The starting design is a 68-residue minibinder with three helices, and its target is a DUF2807 domain-containing protein from Pseudomonas.

Target sequence: MTASLMGPAHEENEWKAANGYVKEERPVQQVRKLLVIGAVNVVFFTGSKPQMVVAGENRDVINRVKTYIDGDKLVIEQEGVTIQGGGGRVHVSGSGNIVAGGSIHIGGRGGVSMSFGGSSANVVVSSGGCLVGLALPEAPTVGIQGSGEVVLYGLNQQTLEISIQGSGDVTAFGRVDDLEVEIAGSGDVDASDLVAAAARLSIAGSGGIDAHVTRSVKARIAGSGDVVVRGNPAARDHSVAGSGKVKFKG

Starting design: MKKKKISGKEFQKELMKELKKAMRKAAKSGEVSPDKLYDAFLKQLDKTIEELAKEMDELFKKKKKKKK

Every structure and effect described here comes from a prediction model, and real binding may differ.

The binder's first two helices lie across the target's strands. On helix 1, F11, Q12 and L15 gather around target Y21, M16 meets target N41 and L131, and K20 forms a salt bridge with target E149. Binder M23 joins L37, Y38 and F41 of helix 2 around target F45, while binder D46 pairs with target K23. Helix 3 rests against the target's N-terminal stretch, around W15.

## Step 1: M56K and F60L

The predicted interaction between the target and the M56K, F60L variant is essentially unaffected, so the starting design remains the running best. Binder M56 and F60 both lie against target W15 and nearby residues. Afterwards the pose shifts, K56 meets target N19, and L60 has no steady partner. Giving up this packing at no apparent cost suggests that helix 3 contributes little to the hold.

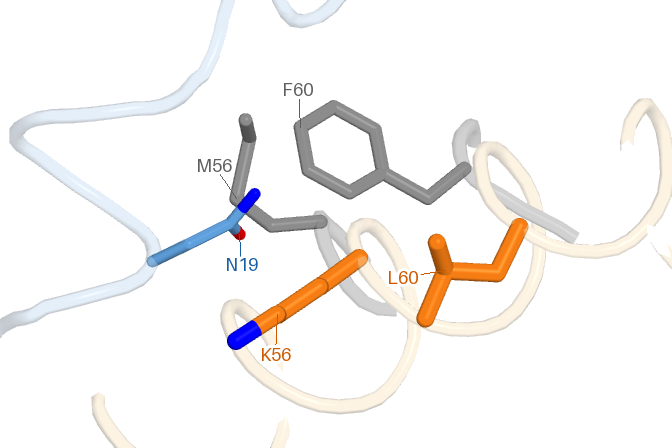
M56K and F60L near target N19, with the old binder laid onto the new pose, old side chains in gray, new ones in orange and target residues in blue. In every panel, a dashed line is a polar contact in that particular model; the text follows the consensus of the predictions, so the two can differ.

## Step 2: F11Y and R24H

The F11Y, R24H variant is set against the running best, and its predicted binding is indistinguishable, so neither change is kept. Binder F11 touches target A18 and Y21, but the more polar tyrosine finds no lasting contact. Binder H24 retains the arginine's contact with target F173 and adds target Y153. A loss and a gain may be cancelling.

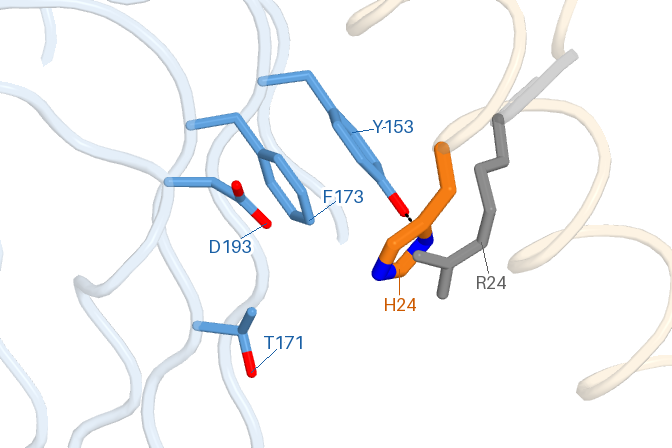
R24H with target Y153, T171, F173 and D193.

## Step 3: G8A and T48P

Within the binder, the G8A and T48P changes increase its predicted affinity for the target, and this variant becomes the running best. Binder G8 only grazes target E14, whereas A8 sits against target E57. The loop residue T48 has no steady partner, and P48 just brushes target A17 and A18.

The pose shifts too: binder L19 settles onto target V43, and Q12 hydrogen-bonds to the backbone of target C130, while M16 trades target N41 and L131 for E149. Alanine favors a helix more than glycine does, and proline restricts a loop, so either change could be helping to set this arrangement.

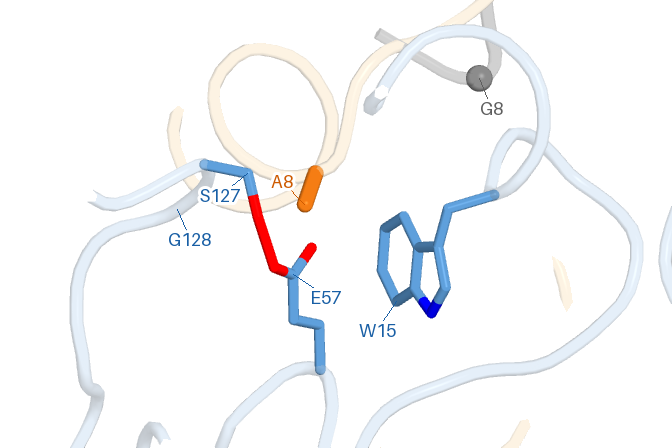
G8A with target W15, E57, S127 and G128, the old binder laid onto the new pose.

## Step 4: S7N and L19Q

In the S7N, L19Q variant, predicted recognition of the target is far poorer, and both changes are dropped. The binder can no longer be placed with confidence, so there are no new contacts to inspect. Binder S7 has no steady partner, but L19 covers target V43. Putting a polar amide on that nonpolar surface is the likelier cause, though the pair cannot be separated.

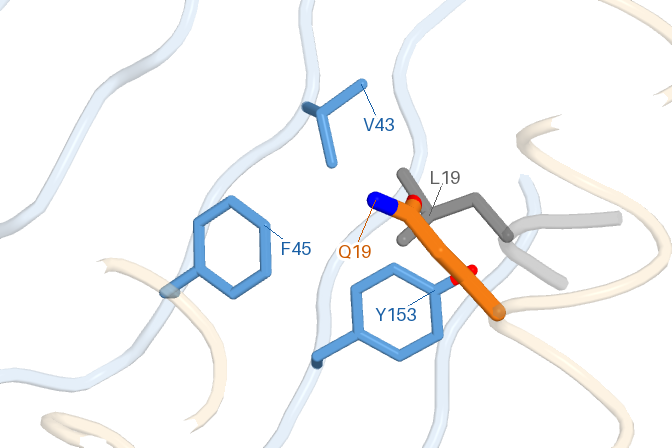
L19Q with target V43, F45 and Y153.

## Step 5: F11W and L37M

Compared with the running best, the F11W, L37M variant is predicted to bind better, and it takes over. Binder F11 lies against target W15 and Y21, and the tryptophan keeps Y21. Binder M37 covers target F45 and Y153, as the leucine did. The new contacts appear elsewhere: binder P34 reaches target T46, and the backbone of V32 hydrogen-bonds to target Y153. A broader ring or a more flexible side chain may let the helices seat better.

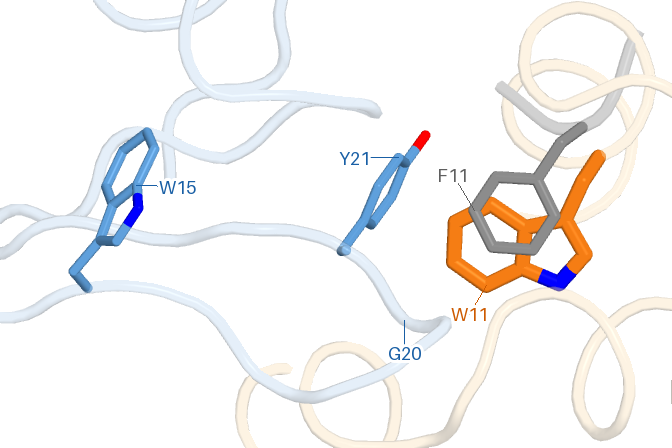
F11W with target W15, G20 and Y21.

## Step 6: Y38F

According to the prediction, Y38F makes the binder better at holding the target, and it joins the running best. Both rings nestle against target F45, Q51 and A135. The tyrosine's hydrogen bond to the backbone of target V53, present at the start, is already gone by this step. Burying an unpaired hydroxyl is costly, which may explain why phenylalanine suits the site. Farther away, binder W11 gains target G20, and Q12 gains packing on target Y21 and L131.

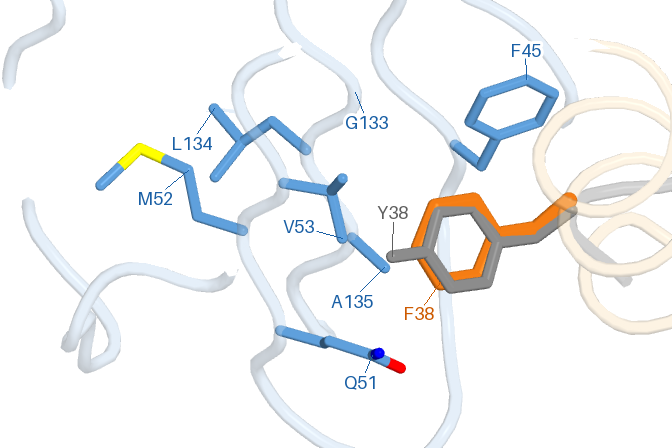
Y38F with target F45, Q51, V53, G133, L134 and A135.

## Step 7: K5N and Q12E

The modelled interaction between the target and the K5N, Q12E variant suffers, and the running best stands. Binder position 5 has no steady contact in either form. E12 keeps the glutamine's hydrogen bond to the backbone of target C130, but leaves target Y21 and L131 for N41 and G129. Binder A8 also loses a backbone hydrogen bond to target Y21. Loosening around that tyrosine may be the cost, though either change could be responsible.

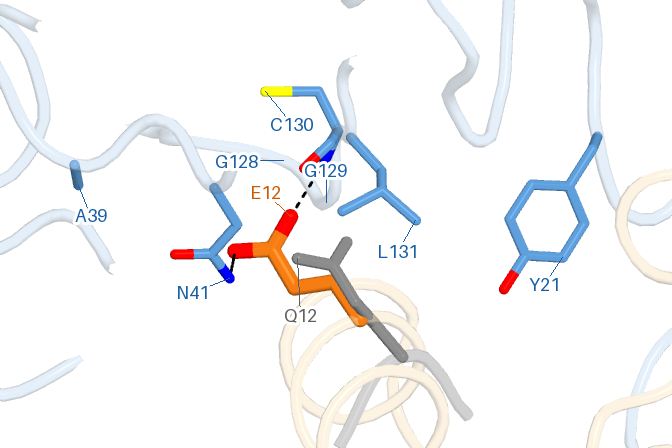
Q12E with target Y21, N41, G129, C130 and L131.

## Step 8: I6L and S33T

Set against the running best, the I6L, S33T variant shows inferior predicted binding and is discarded. Both binder positions are in loops: 6 has no steady partner, and 33 only skims target Y153, before and after. Their own contacts do not explain the result, although binder A8, W11 and Q12 each lose a contact, hinting at a disturbance near the start of helix 1.

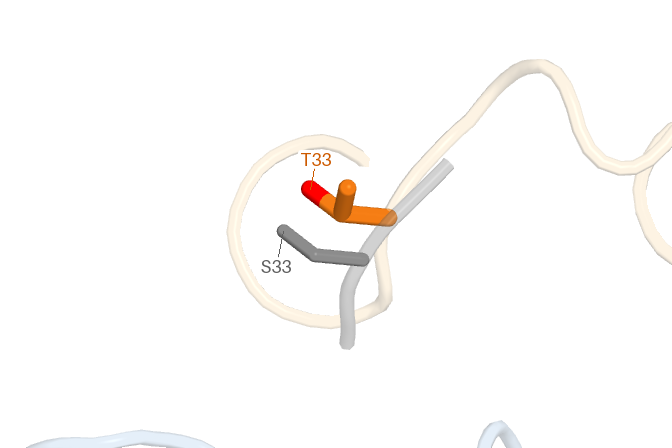
S33T, with no target residue close enough to be drawn.

## Step 9: K5R and M16H

Within the binder, K5R and M16H sharply decrease the expected affinity, and neither is carried forward. Binder position 5 again stays clear of the target. By now M16 spans target V43, L131 and E149, and histidine replaces that packing with a hydrogen bond to E149. Binder A8 and Q12 also lose their hydrogen bonds to target Y21. The polar ring is probably a poor substitute for flexible, nonpolar methionine, though it is not tested alone.

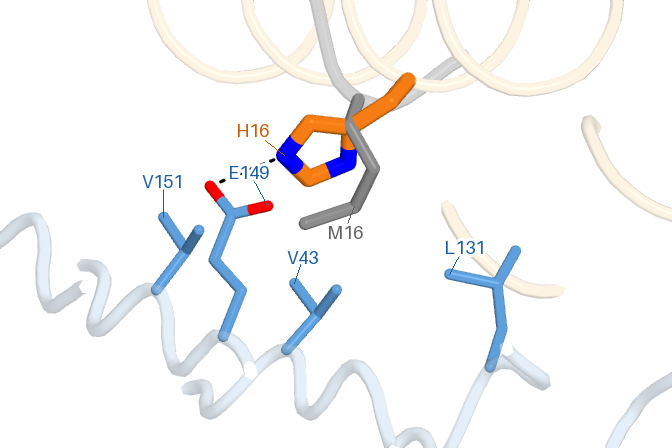
M16H with target V43, L131, E149 and V151.

## Step 10: Q12E and D46S

In the Q12E, D46S variant, predicted recognition of the target is intact but no better, so the running best is retained. This time binder E12 keeps the glutamine's contacts with target Y21, L131 and C130 and adds a hydrogen bond to target N41. Binder S46 gives up the aspartate's salt bridge and merely grazes target K23 and nearby residues. Glutamate can evidently be accommodated at 12, and the salt bridge looks dispensable, unless the two effects offset each other.

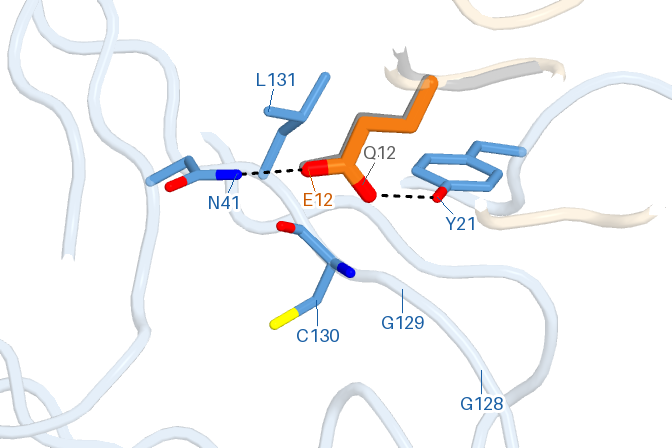
Q12E with target Y21, N41, C130 and L131.

## Step 11: Q12Y and P34Q

The comparison of Q12Y and P34Q with the running best predicts much worse binding, and both are rejected. Binder Y12 reaches target N41 and E149 and still touches L131, but the hydrogen bonds to target Y21 and C130 disappear. Binder Q34 keeps the proline's contacts with target T46 and G154 but loses Y153, as does the backbone of binder V32. The bulky ring may not fit, or helix 2 may need proline at its start.

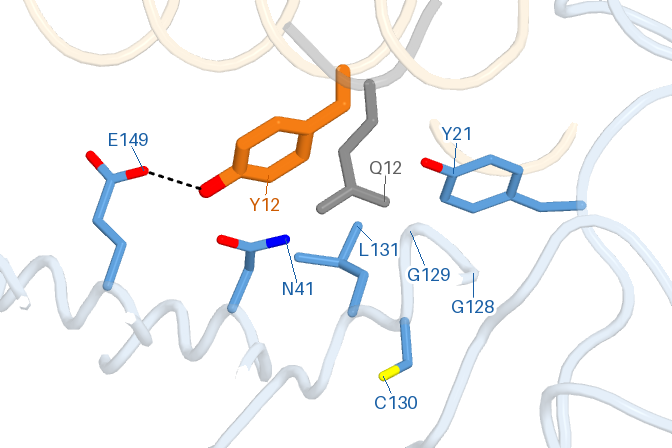
Q12Y with target Y21, N41, C130, L131 and E149.

## Step 12: L15F and D35E

According to the prediction, L15F and D35E leave the binder better at holding the target, making this the running best. Binder L15 hardly reaches target L131, while the larger F15 rests against it. Binder D35 hydrogen-bonds to target S48, whereas E35 only brushes that residue, T46 and G47. Added nonpolar packing plausibly outweighs the lost hydrogen bonds, but neither change is isolated.

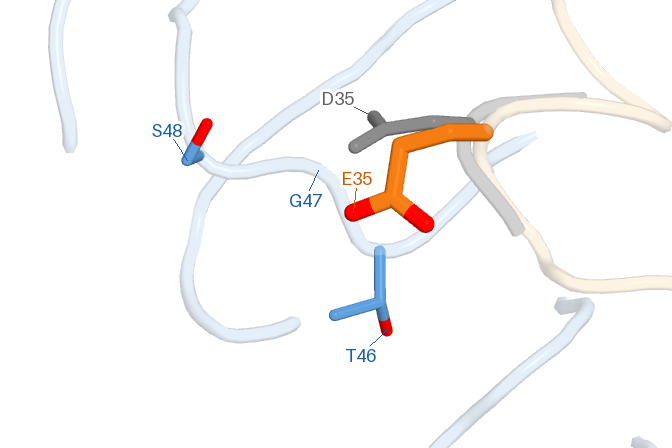
D35E with target T46, G47 and S48.

## Step 13: K47L

The computed interaction between the target and the K47L variant suffers badly, so lysine stays. Binder K47, in the loop after helix 2, lightly touches target N19 and G20, and leucine grazes only N19. Binder W11 also loses target G20. Such small differences do not account for so large a drop.

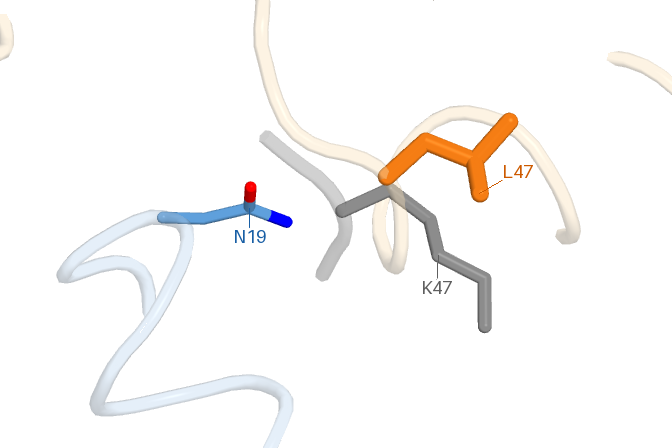
K47L with target N19.

## Step 14: E18I

The E18I variant is set against the running best, and its modelled binding is much the same, so it is not adopted. Neither side chain at this position on binder helix 1 makes steady contact with the target. The added nonpolar surface presumably has nothing on the target to cover.

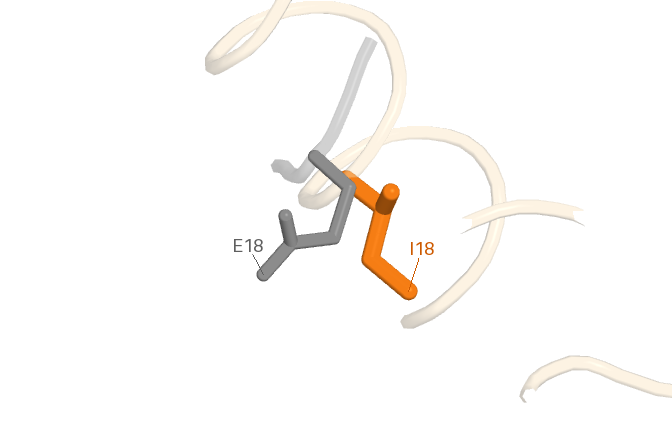
E18I, with no target residue near enough to be drawn.

## Step 15: K9F

Within the binder, the K9F change decreases predicted affinity and is dropped. Binder K9 skims target S127, and F9 instead skims target R109. The ring finds no real packing, so this edge position may prefer a charged side chain, but the contacts offer little explanation.

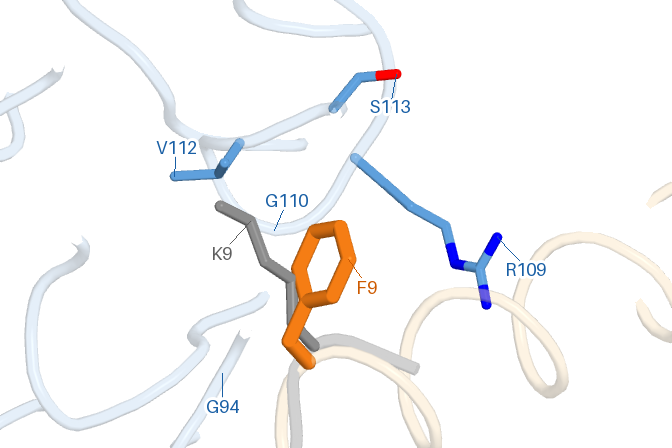
K9F with target G94, R109, G110, V112 and S113, the old binder laid onto the new pose.

## Step 16: A27N and K28R

In the A27N, K28R variant, recognition of the target is predicted to be about the same, and the running best holds. Binder A27 sits against target D193, while N27 meets target F173 and hydrogen-bonds to the backbone at G174 and D193. Binder position 28 has no steady partner either way. The new bonds may only repay the cost of taking the amide out of water.

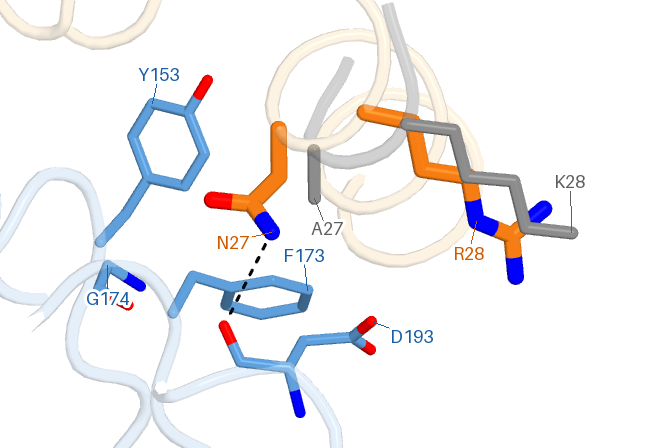
A27N and K28R with target Y153, F173, G174 and D193.

## Step 17: I6L and S29M

Weighed against the running best, I6L with S29M gives worse predicted binding and is not kept. Neither binder position holds a steady target contact before or after, so the interface supplies no explanation. I6L also appears in step 8, which casts suspicion on it without isolating it.

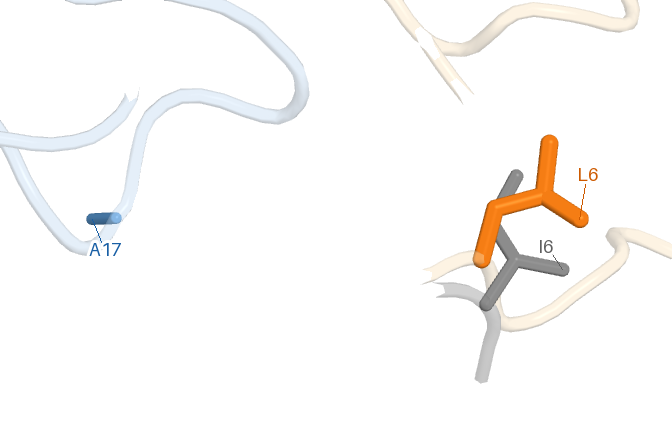
I6L with target A17.

## What the target wants

The best design overall comes from step 12 and carries G8A, F11W, L15F, D35E, L37M, Y38F and T48P. It is predicted to bind far better than the start, with a confidently modelled interface.

Final design: MKKKKISAKEWQKEFMKELKKAMRKAAKSGEVSPEKMFDAFLKQLDKPIEELAKEMDELFKKKKKKKK

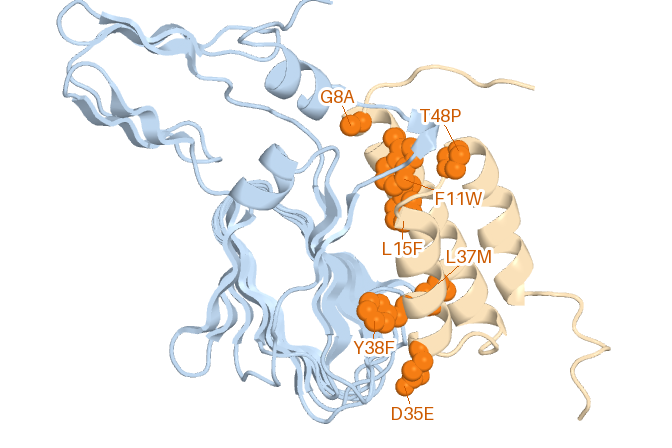
The whole final complex, with the target in pale blue, the binder in pale orange and side chains that differ from the start as orange spheres.

The predictions favor nonpolar coverage of the target's strands by helices 1 and 2. Binder F15, M16 and L19 cover target L131 and V43, while M23, M37, F38 and F41 surround target F45. The clearest single lesson is phenylalanine over tyrosine at binder 38. Around target Y21, the favored arrangement has a small alanine at binder 8, tryptophan at 11, and a hydrogen-bonding glutamine at 12, where glutamate is sometimes tolerated.

At the margins, binder K20 and R24 pair with target E149 and D190, and P34 and the backbone of V32 hold target Y153. The favored design also has proline at binder 48, while the packing from 56 and 60 appears expendable.

The predictions argue against K9F and especially K47L, so lysine is favored at both positions. With less certainty, because the changes come in pairs, they discourage polar residues at binder 16 and 19, tyrosine at 12, replacing P34, and leucine at 6. Extra hydrogen bonds at the rim bring no dependable predicted gain.